# Shaping a minibinder against RNA polymerase sigma-E factor

The target is RNA polymerase sigma-E factor.

Target sequence: MGTAVDDPAAEFHAFFENHYAELARLAYLLTGEPDAADDLAADALLALWHHWDRVRAAEHPVAYARGVVTNLARTRIRSAVRERRRIALFWSHRDERTENPDVSAVVDVQAALRRLPFRKRACVVLRHAFDLSEKDTALALGISVGTVKSQTSKAMAELERSLGAVDAPRRMQTAATAPRLTRPAGGRD

Starting binder: MSEKAEEFFEALEAKAEYLEAAAETDDDEKADRLYEKAKRKFKRFLKKNYPEVYEFFYNEYKSSSR

Folding the sequences together gives this model.
Amino acid sequence: MGTAVDDPAAEFHAFFENHYAELARLAYLLTGEPDAADDLAADALLALWHHWDRVRAAEHPVAYARGVVTNLARTRIRSAVRERRRIALFWSHRDERTENPDVSAVVDVQAALRRLPFRKRACVVLRHAFDLSEKDTALALGISVGTVKSQTSKAMAELERSLGAVDAPRRMQTAATAPRLTRPAGGRD
Amino acid sequence: MSEKAEEFFEALEAKAEYLEAAAETDDDEKADRLYEKAKRKFKRFLKKNYPEVYEFFYNEYKSSSR
């Protein structure tokens, strides 16, 4: 599908511009680490670039990218925990008291997500923060639709207990929102 | 290829080089420094060329009141 331009590099750069913010948000929701999120999305892009001929020919390049981010997030959690402990030693004596519910609200979503086992967390994030169908979620994670259904249901029940039933879907959507990278003005296609 | 695209691939290649060097060393402190260089190089590219995305991730998800 690069026939009009036939430039895989230009196509990959366009893919980055169209999807990087989304992939970084996904990484953030899975890891809870803003500083790690964009780095992990960049690692995913590097992996995709190394396989770009295959990925660009695939039926669902974006689903493949989400799968790569998810796998990197899973394996990086162990490394991020060790790195976070080193950073926390520098910040262990800072006053972390908060009386502002707005700041606590953002942290509460990440805290609730971090308490979920990773598969449940990935399912609920893709389904409810990114509005993917059960089929597309299953595709991205490499699991069955039935597993997505059951894991999502259990994860949402847990989040509703932690965040409140009315607030959980809205707070998930808010946490996932990020500005898009710029698209060409006026012109399309 | 646009200037942004060229800088994007330069940033990715630099990241790959630092990650490869980090994987080859047995010195954990050196590896950590190389991982941080890879991370910083790509962030600098984002800050220069896509500042609204950079500011969103560093300001919105990191509380400025902390």
């Amino acid at each position: 599908m690069g026939t009009a331009v036939d430039d895989p590099a230009a196509e990959f750069h366009a893919f980055f511009e169209n999807h990087y913010a989304e992939l970084a948000r996904l990484a953030y929701l899975l890891t809870g680490e803003p500083d790690a999120a964009d780095d992990l999305a960049a690692d995913a892009l590097l992996a995709l670039w190394h396989h770009w001929d295959r990925v660009r020919a695939a039926e669902h390049p974006v689903a493949y990218a989400r799968g790569v981010v998810t796998n990197l997030a899973r394996t990086r959690i162990r490394s991020a925990v060790r790195e976070r402990r080193r950073i926390a030693l520098f910040w262990s004596h800072r006053d972390e008291r908060t009386e502002n519910p707005d700041v606590s609200a953002v942290v509460d979503v990440q805290a609730a997500l971090r308490r979920l086992p990773f598969r449940k967390r990935a399912c609920v994030v893709l389904r409810h923060a990114f509005d993917l169908s059960e089929k597309d979620t299953a595709l991205a994670l490499g699991i069955s639709v039935g597993t997505v259904k059951s894991q999502t249901s259990k994860a949402m029940a847990e989040l509703e207990r932690s965040l409140g039933a009315v607030d959980a879907p809205r707070r998930m959507q808010t946490a996932a929102t990020a500005p898009r990278l710029t698209r060409p003005a006026g012109g399309r296609d | 290829m646009s200037e942004k695209a060229e800088e994007f691939f330069e940033a990715l290649e630099a990241k790959a080089e630092y990650l490869e060097a980090a994987a080859e060393t047995d010195d954990d402190e050196k590896a950590d420094r190389l991982y941080e260089k890879a991370k910083r190089k790509f962030k600098r590219f984002l800050k220069k060329n896509y500042p609204e995305v950079y500011e969103f991730f560093y300001n919105e998800y990191k509380s400025s009141s902390r």

All structures here are computer models, and every effect on binding is predicted from them rather than measured.

## The faces of helices 1 and 2

What does Leu46Ala do in the binder's second helix?

Result: The predicted effect is strongly negative. Leu46 rests against the target's Phe16 and Tyr20, and with alanine there, no reliable bound arrangement emerges. A methyl group is probably too short to fill the space beside those rings.

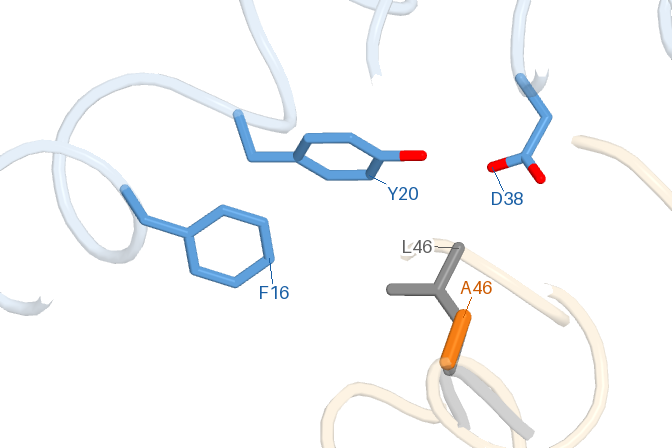
Leu46Ala near the target's Phe16, Tyr20 and Asp38, with the old side chain gray, the new one orange and target residues blue. Only one of the repeated predictions is pictured each time, with dashes for its possible hydrogen bonds; the text counts only contacts that most of the models share.

How do Phe9Trp and Leu19Asp fare together in helix 1?

Result: Their predicted effect is sharply negative, leaving the binder's placement uncertain. Phe9 normally sits against the target's Ala9, Phe12 and Trp49, while Leu19 grazes its Asp43 and Leu46. Tryptophan may be too bulky, or the new aspartate may repel Asp43; the pair cannot tell us which.

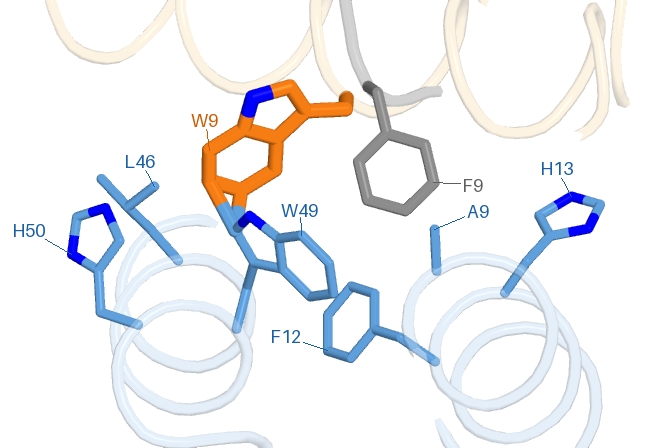
Phe9Trp beside the target's Ala9, Phe12 and Trp49.

What about Lys39His with Phe42Met in helix 2?

Result: This candidate has a large negative predicted effect and no convincing docked structure. Lys39 had hydrogen-bonded to the backbone of the target's Asp35 and touched its Asp39, while Phe42 met its Tyr20 and Ala42. Losing either a positive charge near acids or an aromatic ring could be responsible.

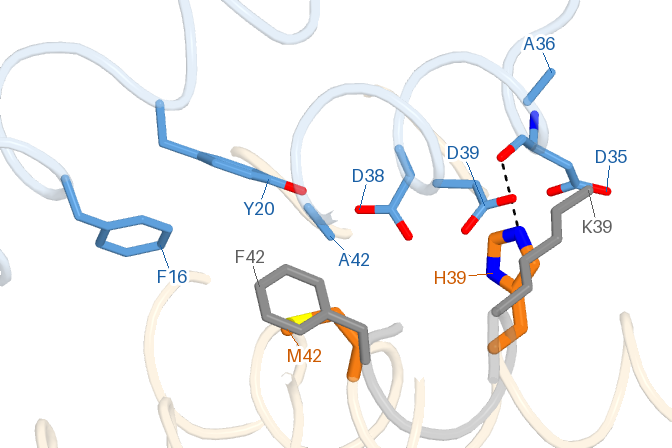
Lys39His and Phe42Met near the target's Tyr20, Asp35, Asp39 and Ala42.

What happens with Leu12Glu in helix 1?

Result: The prediction is strongly negative. Leu12 lies against the target's Leu46, and the glutamate version finds no dependable fit. Burying a charge against a greasy side chain is likely costly.

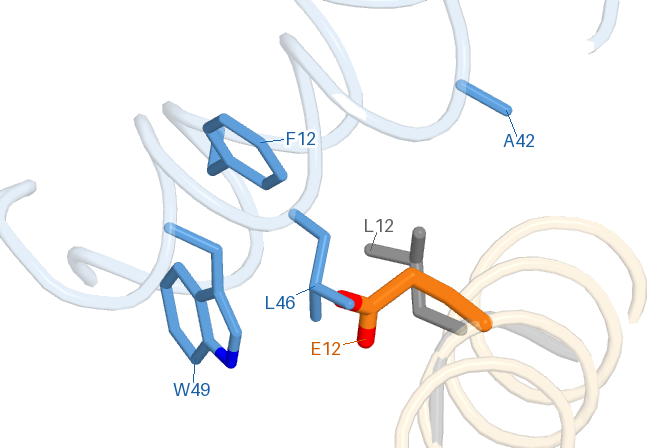
Leu12Glu overlaid on the earlier pose, near the target's Phe12, Leu46 and Trp49.

And Leu12Val at the same position?

Result: Here too the predicted effect is strongly negative, with no trustworthy pose. Valine is hydrophobic but shorter and less comfortable in a helix. Both substitutions suggest that meeting the target's Leu46 takes leucine's shape as well as its greasiness.

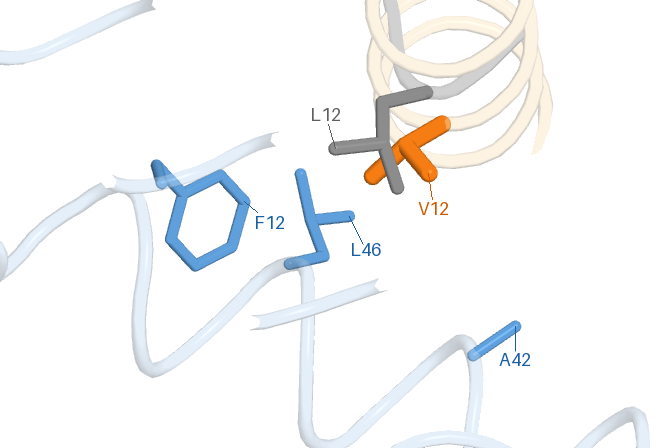
Leu12Val overlaid on the earlier pose, near the target's Phe12, Ala42 and Leu46.

## Helix 3 and the loop before it

What does Tyr54Pro do early in helix 3?

Result: The predicted effect is positive, and this becomes the working design. Neither residue keeps steady contact with the target. The binder shifts, however, and its Tyr58 replaces its Tyr61 against the target's Pro34. Proline may reorient the helix, though the contacts alone do not explain the gain.

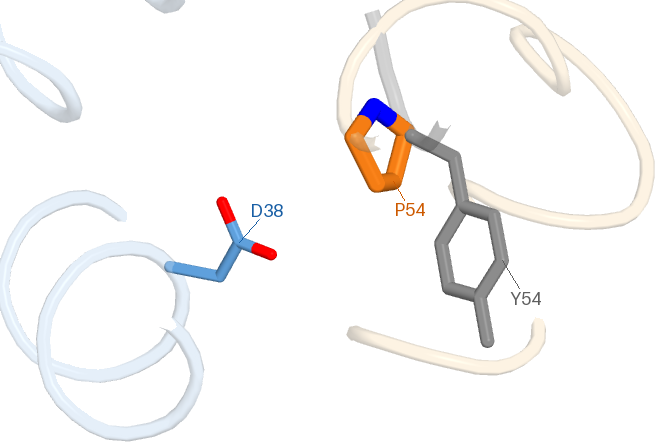
Tyr54Pro shown with the target's Asp38.

How does the working design take Phe42Leu plus Tyr50Phe?

Result: The pair's predicted effect is heavily negative, and the complex cannot be placed with confidence. Phe42 had touched the target's Phe16, Tyr20, Ala42 and Leu45. Tyr50, in the loop, had met its Phe16, Glu17 and Leu181, with a hydrogen bond to Glu17. One mutation removes a ring and the other a hydroxyl, and either loss could matter.

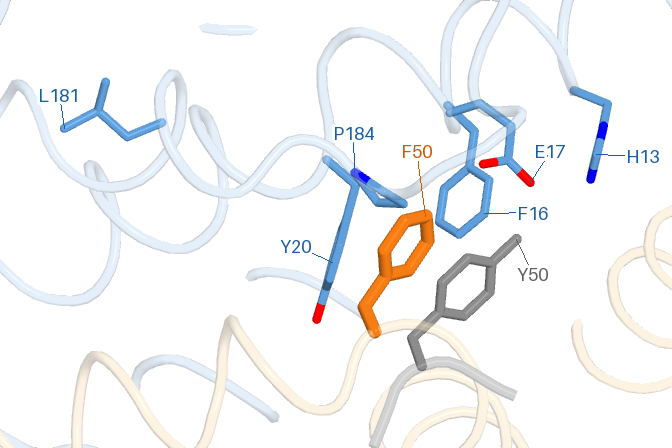
Tyr50Phe near the target's Phe16, Glu17 and Leu181.

## Along helix 1

What comes of Ala5Gly near the start of the binder?

Result: The effect is predicted to be negative, and the candidate is dropped. Alanine's methyl group sits against the target's His13, which glycine only brushes. Glycine may also loosen the helix.

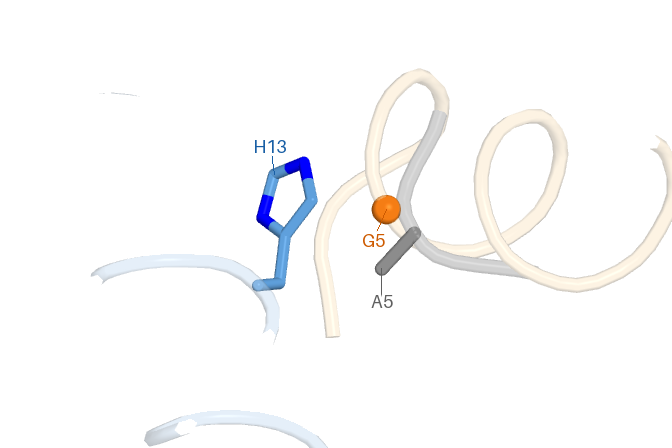
Ala5Gly beside the target's His13.

What if Phe9Leu is combined with Phe42Val?

Result: A large negative effect is predicted, with no credible bound structure. Phe9's ring had met the target's Ala9, Phe12 and Trp49, and Phe42's its Phe16, Tyr20, Ala42 and Leu45. Smaller side chains probably leave gaps, though the damage cannot be divided between them.

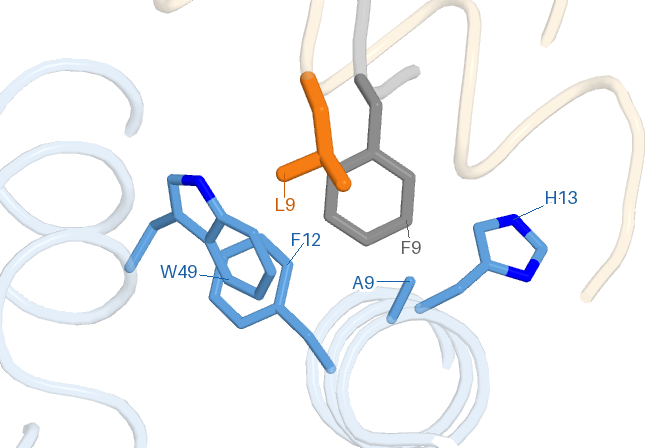
Phe9Leu near the target's Ala9, Phe12, His13 and Trp49.

What does the charge reversal Glu13Lys do?

Result: The predicted effect is essentially neutral, so the working design keeps Glu13. Neither side chain holds a lasting contact with the target, which may explain the tolerance. A salt bridge appears elsewhere, between the binder's Glu60 and the target's Arg25, without evident benefit.

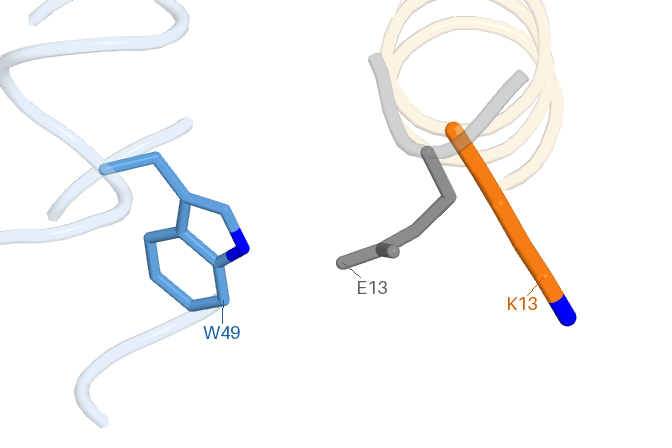
Glu13Lys shown with the target's Trp49.

## The far end of helix 3

How do Asn59Glu and Glu60Leu perform together?

Result: The predicted effect is positive, and both join Pro54 in the working design. Neither original residue engaged the target steadily. Now Glu59 touches the target's Val103, and Leu60 nestles among its Tyr28, Pro34, Val103 and Val106.

As the pose shifts, the binder's Phe56 trades the target's Pro179 for Asp102 and Val103, and its Lys43 gains a salt bridge to the target's Asp38. The binder's Tyr58 leaves the target's Pro34. Leucine suits this nonpolar patch and plausibly helps, but neither mutation is tested alone.

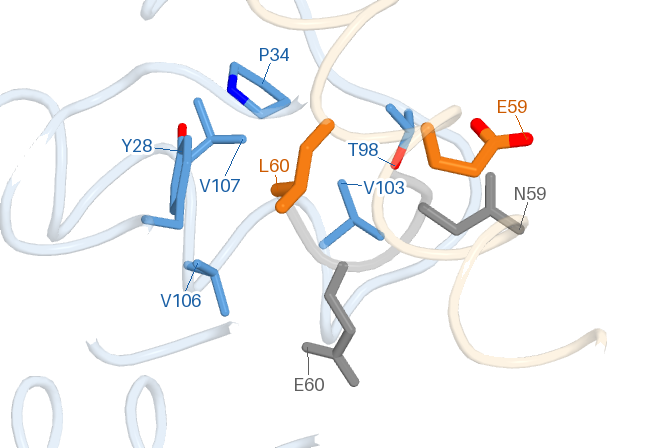
Glu60Leu and Asn59Glu near the target's Tyr28, Pro34, Val103 and Val106, with the old binder overlaid on the new pose.

## The N-terminal end and the middle of helix 1

What follows from Met1Leu with Ala5Lys?

Result: The predicted effect is strongly negative. Met1 had grazed the target's Ala9, whereas Leu1 has no steady partner. Lys5 keeps alanine's contact with the target's His13, adds Ala10 and forms a salt bridge with Asp7.

But the binder moves: its Phe56 loses the target's Asp102 and Val103, and its Phe57 loses Pro34. Its Lys39 also approaches the target's like-charged Arg76. These distant costs seem to outweigh the local gains.

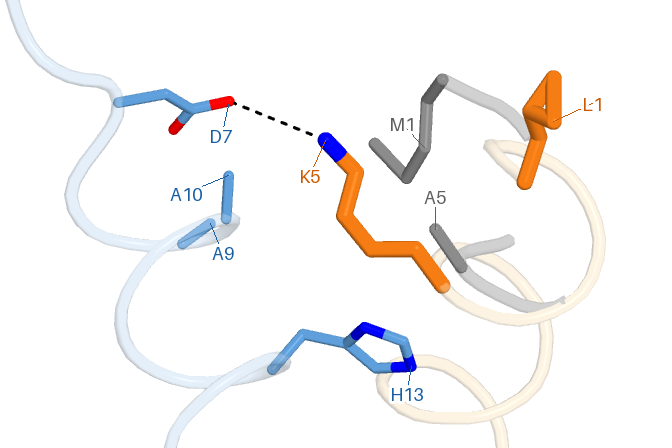
Ala5Lys and Met1Leu near the target's Asp7, Ala9, Ala10 and His13, with the old binder overlaid on the new pose.

How does Lys15Phe change things?

Result: It is predicted to have a large negative effect. Lys15 forms salt bridges with the target's Asp39 and Asp43, which phenylalanine cannot do. The ring instead meets the target's Leu46, Trp49 and His50 in a shifted pose.

The binder's Leu19 and Tyr35 gain contacts, but its Leu12 and Ala16 lose the target's Leu46, and its Phe9 loses Phe12. The salt bridges probably help hold helix 1 in register.

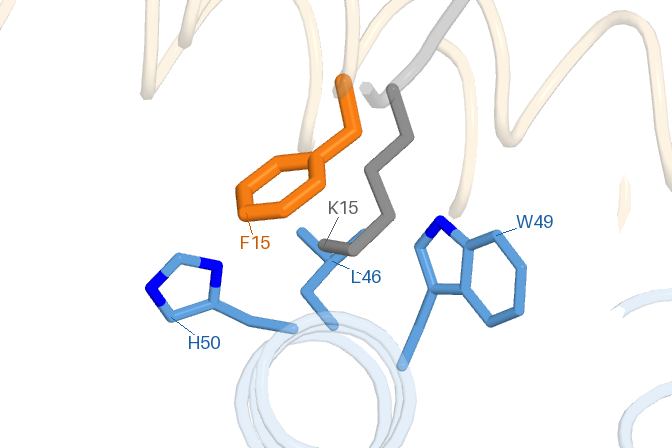
Lys15Phe near the target's Leu46, Trp49 and His50, with the old binder overlaid on the new pose.

## Aromatic side chains across the interface

What does Tyr50Ala do in the loop?

Result: The prediction is strongly negative, and no reliable complex emerges. Alanine has neither the ring that meets the target's Phe16 and Leu181 nor the hydroxyl to bond with Glu17. This single mutation shows that the model depends on Tyr50, without separating those two roles.

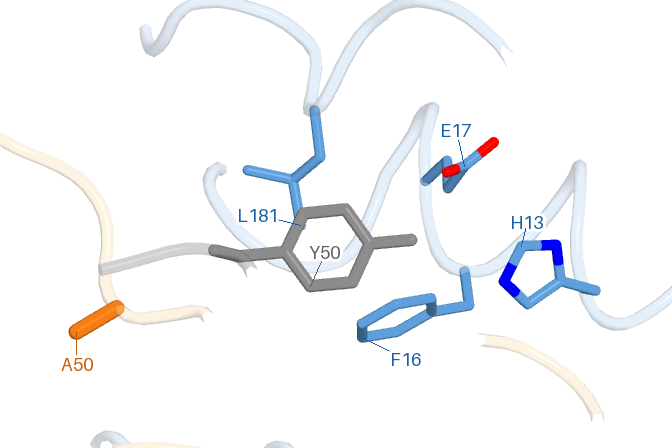
Tyr50Ala overlaid on the earlier pose, near the target's His13, Phe16, Glu17 and Leu181.

What about Phe56Trp in helix 3?

Result: The predicted effect is sharply negative. Phe56 touches the target's Arg25, Asp102, Val103 and Val106, while tryptophan keeps only Arg25 and picks up Pro179. The binder shifts, its Lys43 and Phe57 lose the target's Asp38, and its Glu59 loses Val103. The larger ring apparently fits poorly beside the valines.

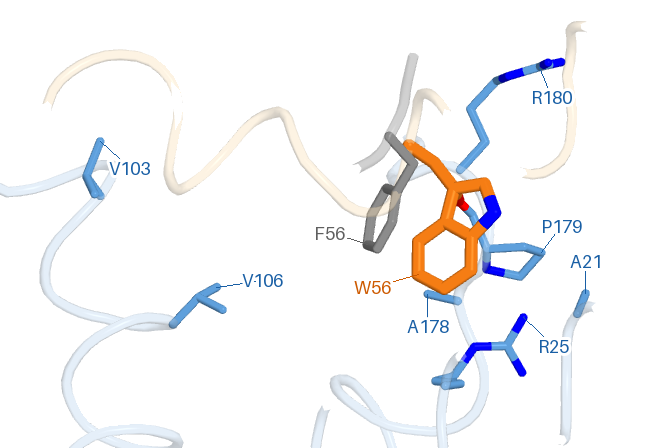
Phe56Trp near the target's Arg25, Val103, Val106 and Pro179.

How does Phe9Met fare in helix 1?

Result: A strongly negative effect is predicted. Methionine keeps the target's Ala9 and Trp49 but misses its Phe12. The binder's Met1 gains the target's Ala9 and Ala10, while its Leu12 loses Trp49 and its Phe57 loses Asp38. Along with the paired tryptophan and leucine candidates, this suggests the site prefers a ring of phenylalanine's size.

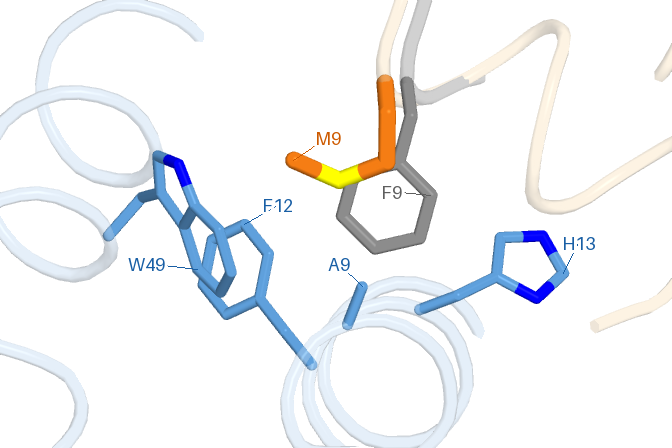
Phe9Met near the target's Ala9, Phe12, His13 and Trp49.

## What this target wants from a binder

The best design carries Tyr54Pro, Asn59Glu and Glu60Leu. It is predicted to be far better than the start, with a confidently modelled interface.

Final binder: MSEKAEEFFEALEAKAEYLEAAAETDDDEKADRLYEKAKRKFKRFLKKNYPEVPEFFYELYKSSSR

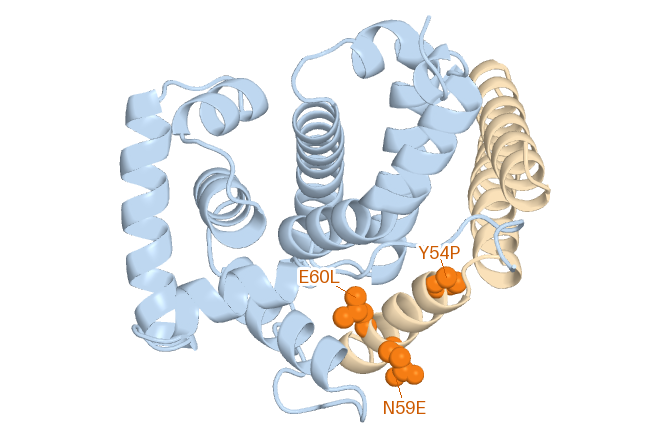
The final complex, with the target pale blue, the binder pale orange and side chains that differ from the start as orange spheres.

The predictions favor a closely fitted hydrophobic face. The binder's Phe9 and Leu12 cover the target's Phe12, Leu46 and Trp49, and its Phe42 and Leu46 cover the target's Phe16 and Tyr20, though Phe42 is only tested in pairs. The binder's Ala5 offers a small contact to the target's His13, and its Tyr50 brings a ring and a hydrogen bond to Glu17.

The target's acidic Asp35, Asp38, Asp39 and Asp43 suit positive partners, supplied by the binder's Lys15 and Lys43. In helix 3, the models favor Pro54, along with Phe56 and the Glu59–Leu60 pair around the target's Val103 and Val106.

They disfavor shrinking the hydrophobic anchors, putting a charge at binder position 12, enlarging Phe56 or trading Lys15 for a ring. New local contacts are also worth little when they pull the rest of the binder out of place.